# Nanobody variants against a UPF0033 domain-containing protein

Target, a UPF0033 domain-containing protein from Nitrososphaerota (possibly a single domain of it): MKIDLSKQSNIKTLDLKGQICPWPVIFTMKELQKMNDGDILKVTIDHLPSTLNIPAAASKEGNEVVSSTEIGDGVFQIEIKHNII

Starting nanobody (VHH): DVQLVESGGGLVQPGGSLRLSCAASGFTVGDEFTGWFRQAPGKEREFIGTIMGRRGSTWYAVSEKGRFTISRDNSKNTLYLQMNSLRPEDTAVYYCARIDEPPPGIPKLYWGQGTLVTVSS

Here is the predicted structure of the unmutated complex.
Amino acid sequence: MKIDLSKQSNIKTLDLKGQICPWPVIFTMKELQKMNDGDILKVTIDHLPSTLNIPAAASKEGNEVVSSTEIGDGVFQIEIKHNII
Amino acid sequence: DVQLVESGGGLVQPGGSLRLSCAASGFTVGDEFTGWFRQAPGKEREFIGTIMGRRGSTWYAVSEKGRFTISRDNSKNTLYLQMNSLRPEDTAVYYCARIDEPPPGIPKLYWGQGTLVTVSS
């Protein structure tokens, strides 16, 4: 997994720990729709189904899921590059 | 003031279809994340699906896979839920909502009054 360092991009974070379906997907997608082309969103979750649902929803909209990593204690960080379609 | 008004509920036989409408006022439905929820007797309100912002893509709860379709008509400022292959367990009050602000805390939603769907022989 790599970020393309040849482009300047804004990095935003979104903390959704404690949220359960449907909110992690919905609020990830709301934040992505506010972002510029090429910006990176880092989403933190602790709801296991969201590790599948967020990548699926983001990819369906044309965004690039850069990584999905457990960062400890059942907490995951999903990194998404926003692509304007 | 933001208002959502559901309609189209009623009695339908198992295997049947029904289309619910949600007339919105006080905001532009095409600019917002909106969706459908339902509440069966004695149960918590359950998410069905959402139609998301200006792009209008949809995302559904896994349990509703393939039977329900969300759409909207921006010229009428109206959200729809098409329900097919209805089963008795689909009996519930159906609500549309505007999904507003993310955490921290409880997400903020604007709710309609609900419309009752009864699936029974």

## The site

The site was mostly helical. The target offered a hydrophobic patch (P22, W23, V25, I26, F27 and M29) along with polar residues such as K30, Q33, K60 and E61. The nanobody's CDR3 and framework covered target W23, I26 and F27, CDR1 lay against M29, K30 and Q33, and CDR2 stretched from P22 to E61.

All structures and binding effects described here were computed, and none was measured. Residues are numbered sequentially along each chain, without an antibody numbering scheme. Every mutation was in the binder, and each variant was built on and compared with the baseline, the best design up to that point.

## CDR contacts around target W23, Q33 and K60

T58W with L109S was predicted to impair binding severely. Binder W58 kept the backbone hydrogen bond to target K60 and added packing against it, but the small, polar S109 gave up the leucine's contact with target W23. CDR3 also lost its hold on target L16 and Q19. Uncovering W23 may have been costly, although the two mutations were not separated.

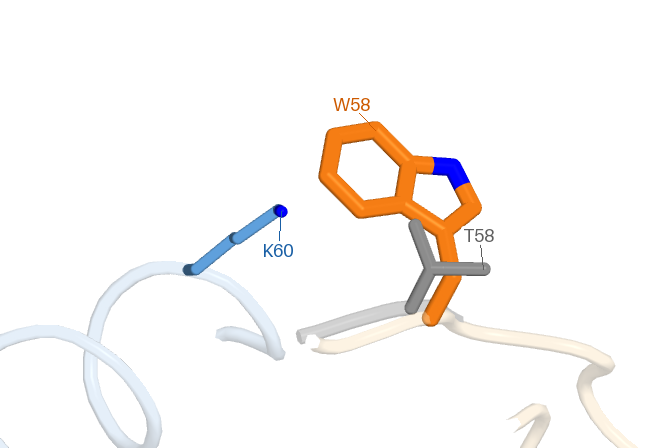
T58W beside target K60, with the old side chain in gray, the new one in orange and the target residue in blue. In every panel, a dashed line is a polar contact in that particular model; only those that persist from model to model count as bonds in the text.

With R54E and P107G, predicted affinity was lower. Binder position 54 only grazed target Q33 with either charge. Binder P107 had rested against target W23 and F27, whereas glycine made no lasting contact, and nearby CDR3 contacts disappeared too. Replacing a rigid ring with glycine probably both removed nonpolar surface and loosened the loop.

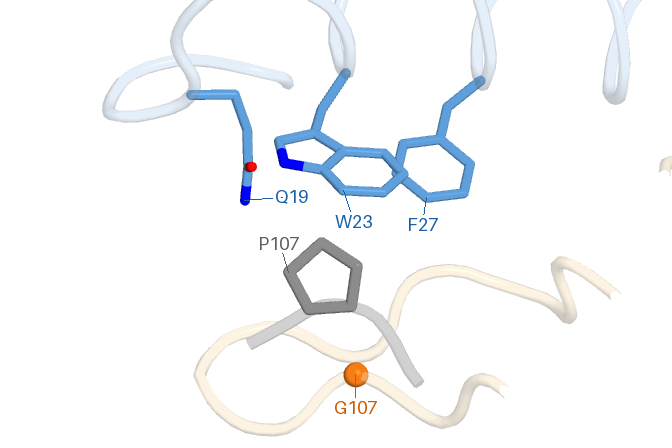
P107G with target Q19, W23 and F27.

The pair F33Y and P107D was predicted to be very harmful. In the baseline, binder F33 lay against target M29, K30 and Q33. The variant could not be placed reliably on the target, so its contacts were unknown. An added hydroxyl at a snug position and a negative charge beside the target's aromatic rings were both plausible causes.

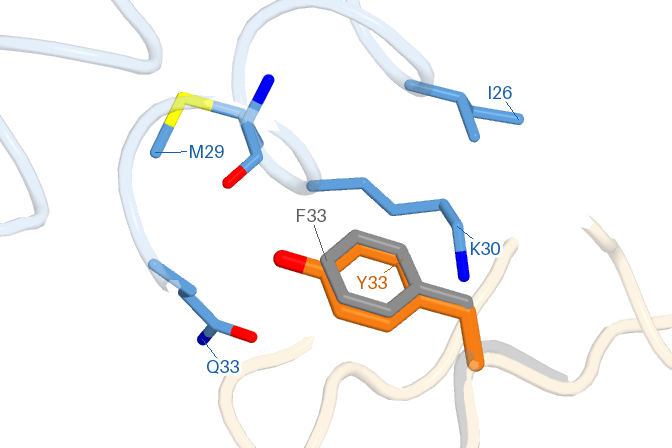
F33Y with target I26, M29, K30 and Q33.

## The hydrophobic face from target P22 to F27

Predicted affinity fell with the CDR3 mutations I99M and P107V. Binder V107 still met target W23 and F27, but M99 lost the isoleucine's contacts with those rings, keeping target I26 and the backbone hydrogen bond to K30. The loop also let go of target Q19. Branched isoleucine may have filled this spot better than flexible methionine.

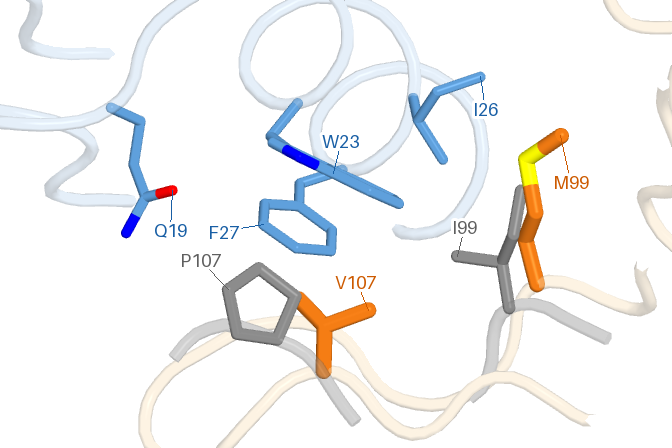
I99M and P107V with target Q19, W23, I26 and F27.

T50V with L109Q was predicted to be harmless but brought no gain, and the baseline stayed. In CDR2, V50 only brushed target I26, where threonine had packed. Binder Q109 preserved the contact with target W23, and binder E101 gained a salt bridge to target K34. This suggested that position 109 could accept a polar side chain long enough to reach the tryptophan.

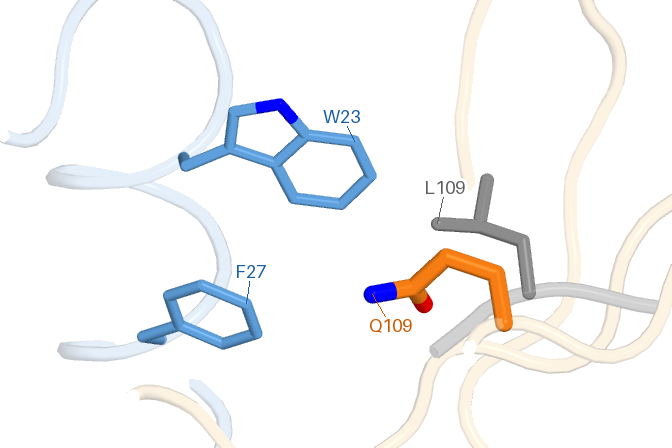
L109Q with target W23 and F27.

R54H and I99V together were expected to reduce affinity. Binder H54 was as marginal to target Q33 as the arginine had been. Valine, a carbon smaller than isoleucine, still touched target W23 and F27 but lost I26 and the backbone hydrogen bond to K30, making position 99 the likelier cause.

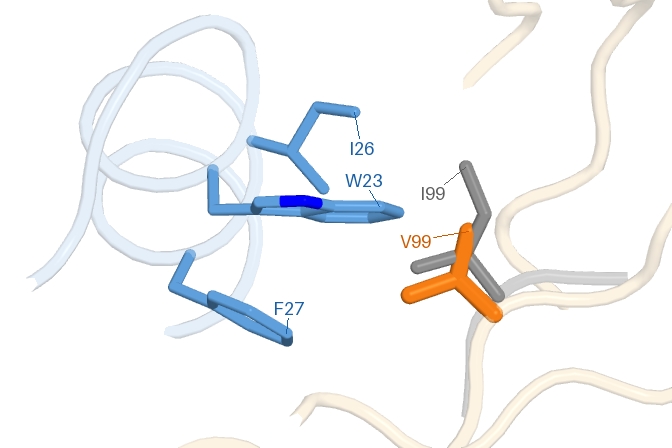
I99V with target W23, I26 and F27.

For S57T with I99P, predicted affinity was lower. In CDR2, T57 kept the serine's interactions with target E61, added a backbone hydrogen bond to it and reached target K60. Binder P99, however, retained only target W23, and binder F33 shifted from target M29 and Q33 toward I26. Proline restricts the backbone and may have distorted the base of CDR3.

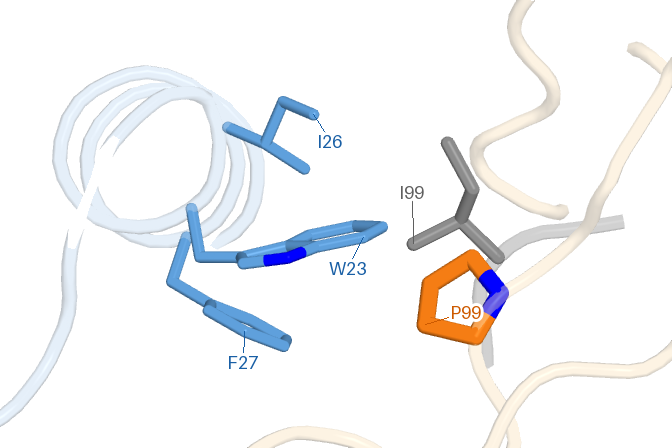
I99P with target W23, I26 and F27.

W59M and P103V left predicted affinity about the same and were not kept. In CDR2, M59 held on to target P22 and V25 but not N53. In CDR3, V103 lost the proline's contacts with target L16, Q19 and F27. Binder E101 took over from I99 and P102 at target F27 and also met K30, though it came near the like-charged target E31. The rearranged loop may have offset the losses.

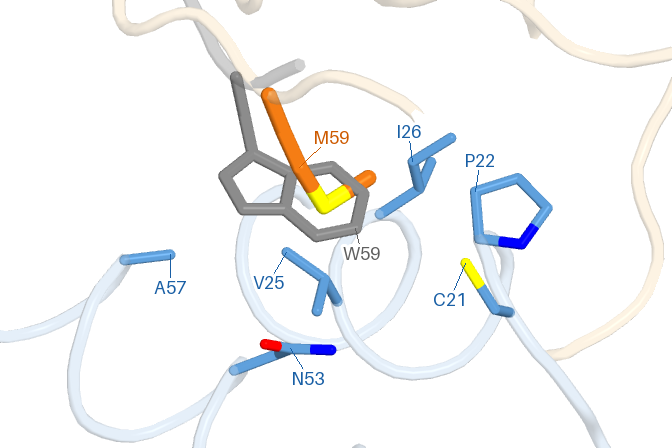
W59M with target C21, P22, V25, I26, N53 and A57.

T58W combined with P102L was predicted to be harmful. Binder W58 again added packing against target K60. Binder L102 lost the proline's contact with target F27, and although binder E101 moved onto that ring, I99 left it and P103 left target L16 and Q19. Either the bulky tryptophan or the disturbed CDR3 could have been responsible.

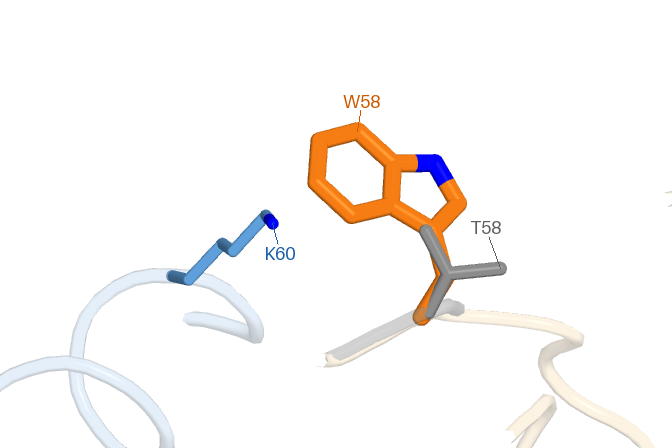
T58W with target K60.

## CDR1, CDR2 and CDR3 around target F27, Q33 and E61

Predicted affinity fell sharply with F33Y and W59M. No dependable model of the complex emerged, so contacts could not explain the result. Because W59M had been tolerated in another pairing, while both variants containing F33Y lacked a reliable placement, suspicion fell on the tyrosine's hydroxyl.

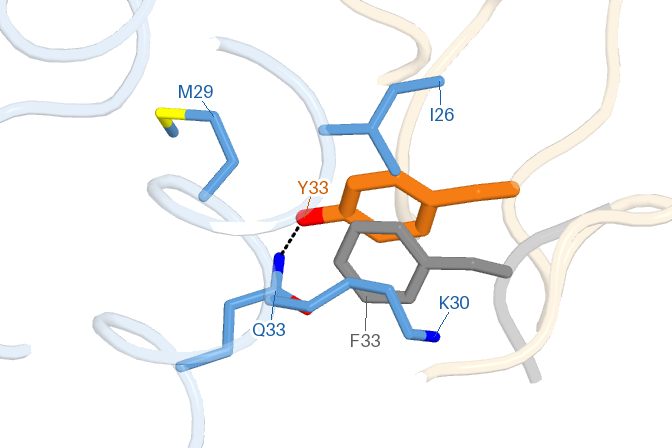
F33Y among target I26, M29, K30 and Q33.

R55K with P103N was predicted to improve binding, and the variant became the baseline. In CDR2, R55 had formed a salt bridge with target E61; K55 instead lay against that residue and hydrogen-bonded to the backbone of target E61 and I84. Binder N103 made none of the proline's contacts. Binder E101 settled against target F27 and K30 as I99 and P102 left F27, and framework F37 left target W23. A similar CDR3 shift with P103V had brought no gain, so the lysine's new bonds may have helped, but neither mutation was tested alone.

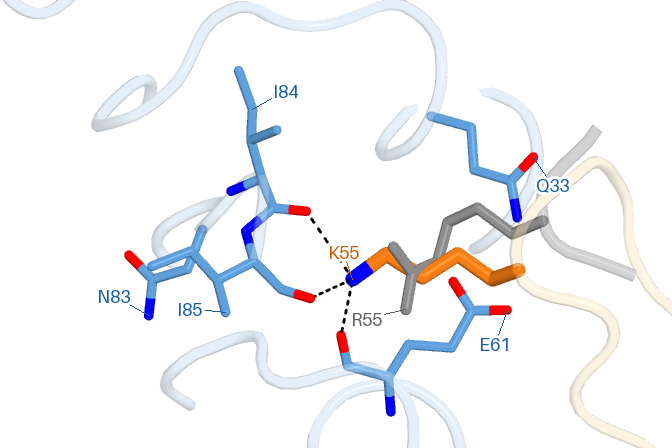
R55K with target Q33, E61, N83, I84 and I85.

With K55R and P107M, predicted affinity rose, and this variant became the baseline, still carrying N103. The restored binder R55 lay against target Q33 and E61 and bonded to the E61 backbone, without its original salt bridge. Binder M107 kept the proline's contacts with target W23 and F27 and extended to I26 and K30, while framework F47 left I26. A long, flexible, nonpolar side chain plausibly suited this patch, although the arginine's new arrangement may also have contributed.

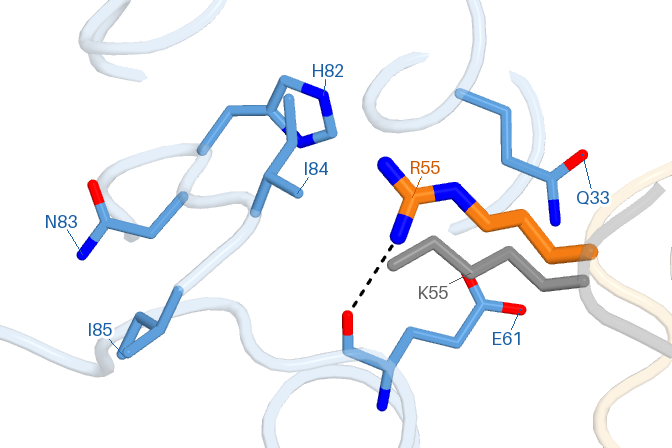
K55R with target Q33, E61, H82, N83, I84 and I85.

S57T and I106R were expected to reduce affinity. Binder T57 kept the hydrogen bond to target E61 and added contact with K60, but neighbouring T58 lost a hydrogen bond to target K60, and R55 left target Q33. Binder position 106 only skimmed target F27 before and after. The threonine's extra methyl may have nudged CDR2, though an effect of the new charge could not be excluded.

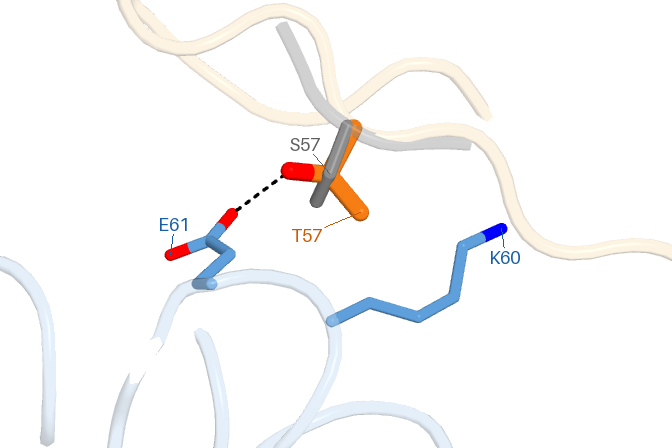
S57T with target K60 and E61.

## CDR3 over the target's aromatic rings

G105L with M107Y was predicted to be strongly harmful. Binder G105 had been at the fringe of target F27, and L105 merely grazed target D15. Binder Y107 met target W23 and F27 but lost the methionine's reach to I26 and K30, while binder M52 and R55 both let go of target Q33. The rigid ring may have fitted poorly, or the loop may have needed glycine's flexibility.

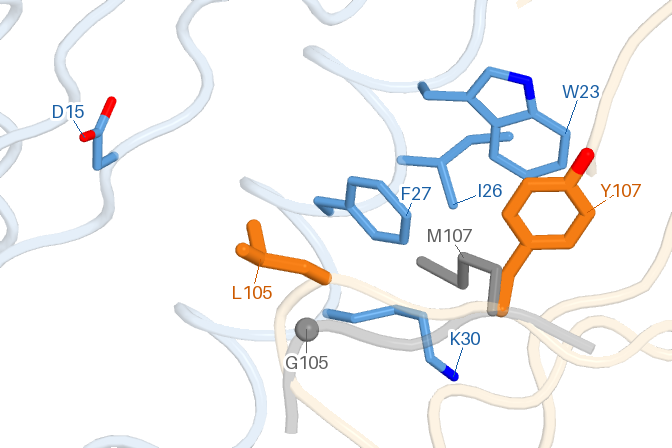
M107Y and G105L with target D15, W23, I26, F27 and K30.

The variant carrying G105I and I106G had lower predicted affinity. Both positions lost what had been only glancing contact with target F27. Elsewhere, binder F37, F47 and P102 regained contacts, while I99 left target W23, E101 left target F27 and R55 left target Q33. The effect was probably indirect, through the shape of the loop.

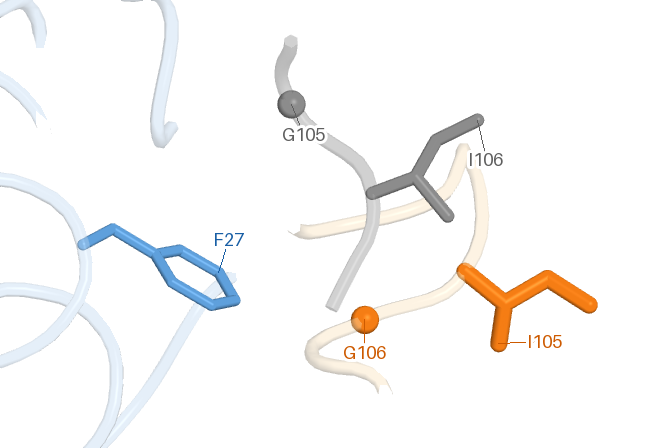
G105I and I106G with target F27, the old binder overlaid on the new pose.

S57N with I99W was expected to reduce affinity greatly. Binder N57 still touched target E61 but lost the serine's hydrogen bond. Binder W99 stayed against target W23 and I26 without the backbone hydrogen bond to K30, and binder M52 and R55 lost interactions with target Q33, as did R55 with E61. Tryptophan may have been too large to let the rest of the interface close.

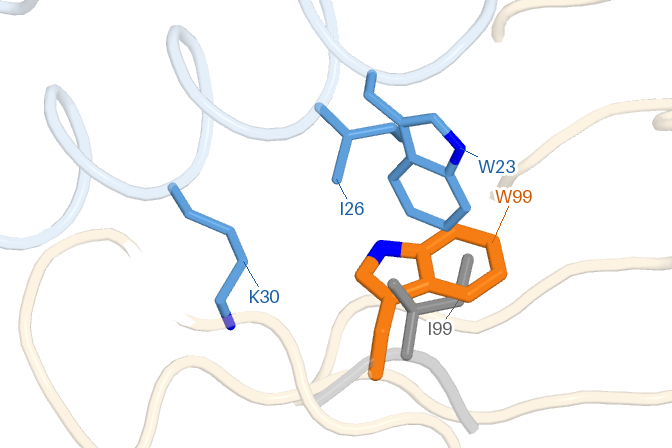
I99W with target W23, I26 and K30.

## The interface as a whole

The best design came from the K55R and P107M variant: DVQLVESGGGLVQPGGSLRLSCAASGFTVGDEFTGWFRQAPGKEREFIGTIMGRRGSTWYAVSEKGRFTISRDNSKNTLYLQMNSLRPEDTAVYYCARIDEPNPGIMKLYWGQGTLVTVSS

With position 55 back to arginine, it differed from the start only by P103N and P107M. Its predicted affinity was higher than the starting nanobody's, and its interface was modelled with moderate confidence.

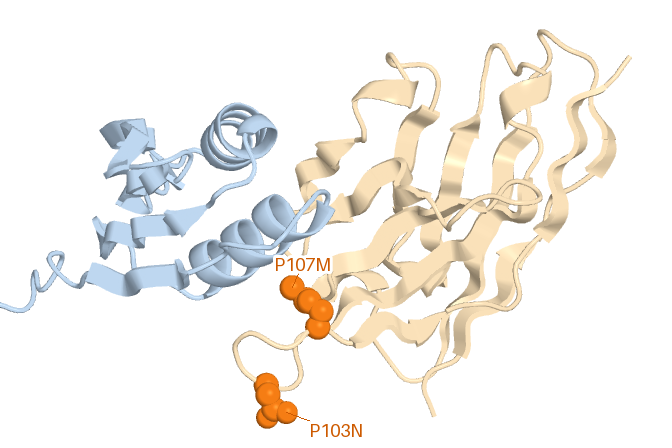
The final complex, with the target in pale blue, the binder in pale orange and the side chains that differ from the start as orange spheres.

Because mutations came in pairs, the preferences of single positions remained inferences. The predictions favored nonpolar cover over target W23, I26 and F27, supplied by isoleucine at binder position 99 and methionine at 107, supported by E101 and a side chain at 109 long enough to reach W23. They also favored phenylalanine at binder position 33 against target M29, K30 and Q33. In CDR2, the better designs had M52 against target M29, arginine or lysine at 55 and serine at 57 facing target E61, T58 bonded to target K60, and a sizeable hydrophobic residue at 59 over target P22 and V25.

Binder position 103 did not appear to need a target contact. The predictions argued against tyrosine at binder position 33, tryptophan at 58, serine at 109, and every replacement tried for S57, I99 or G105. At 107, variants with glycine, aspartate, valine or tyrosine all fared worse, which pointed to a flexible hydrophobic side chain able to span target W23, I26, F27 and K30.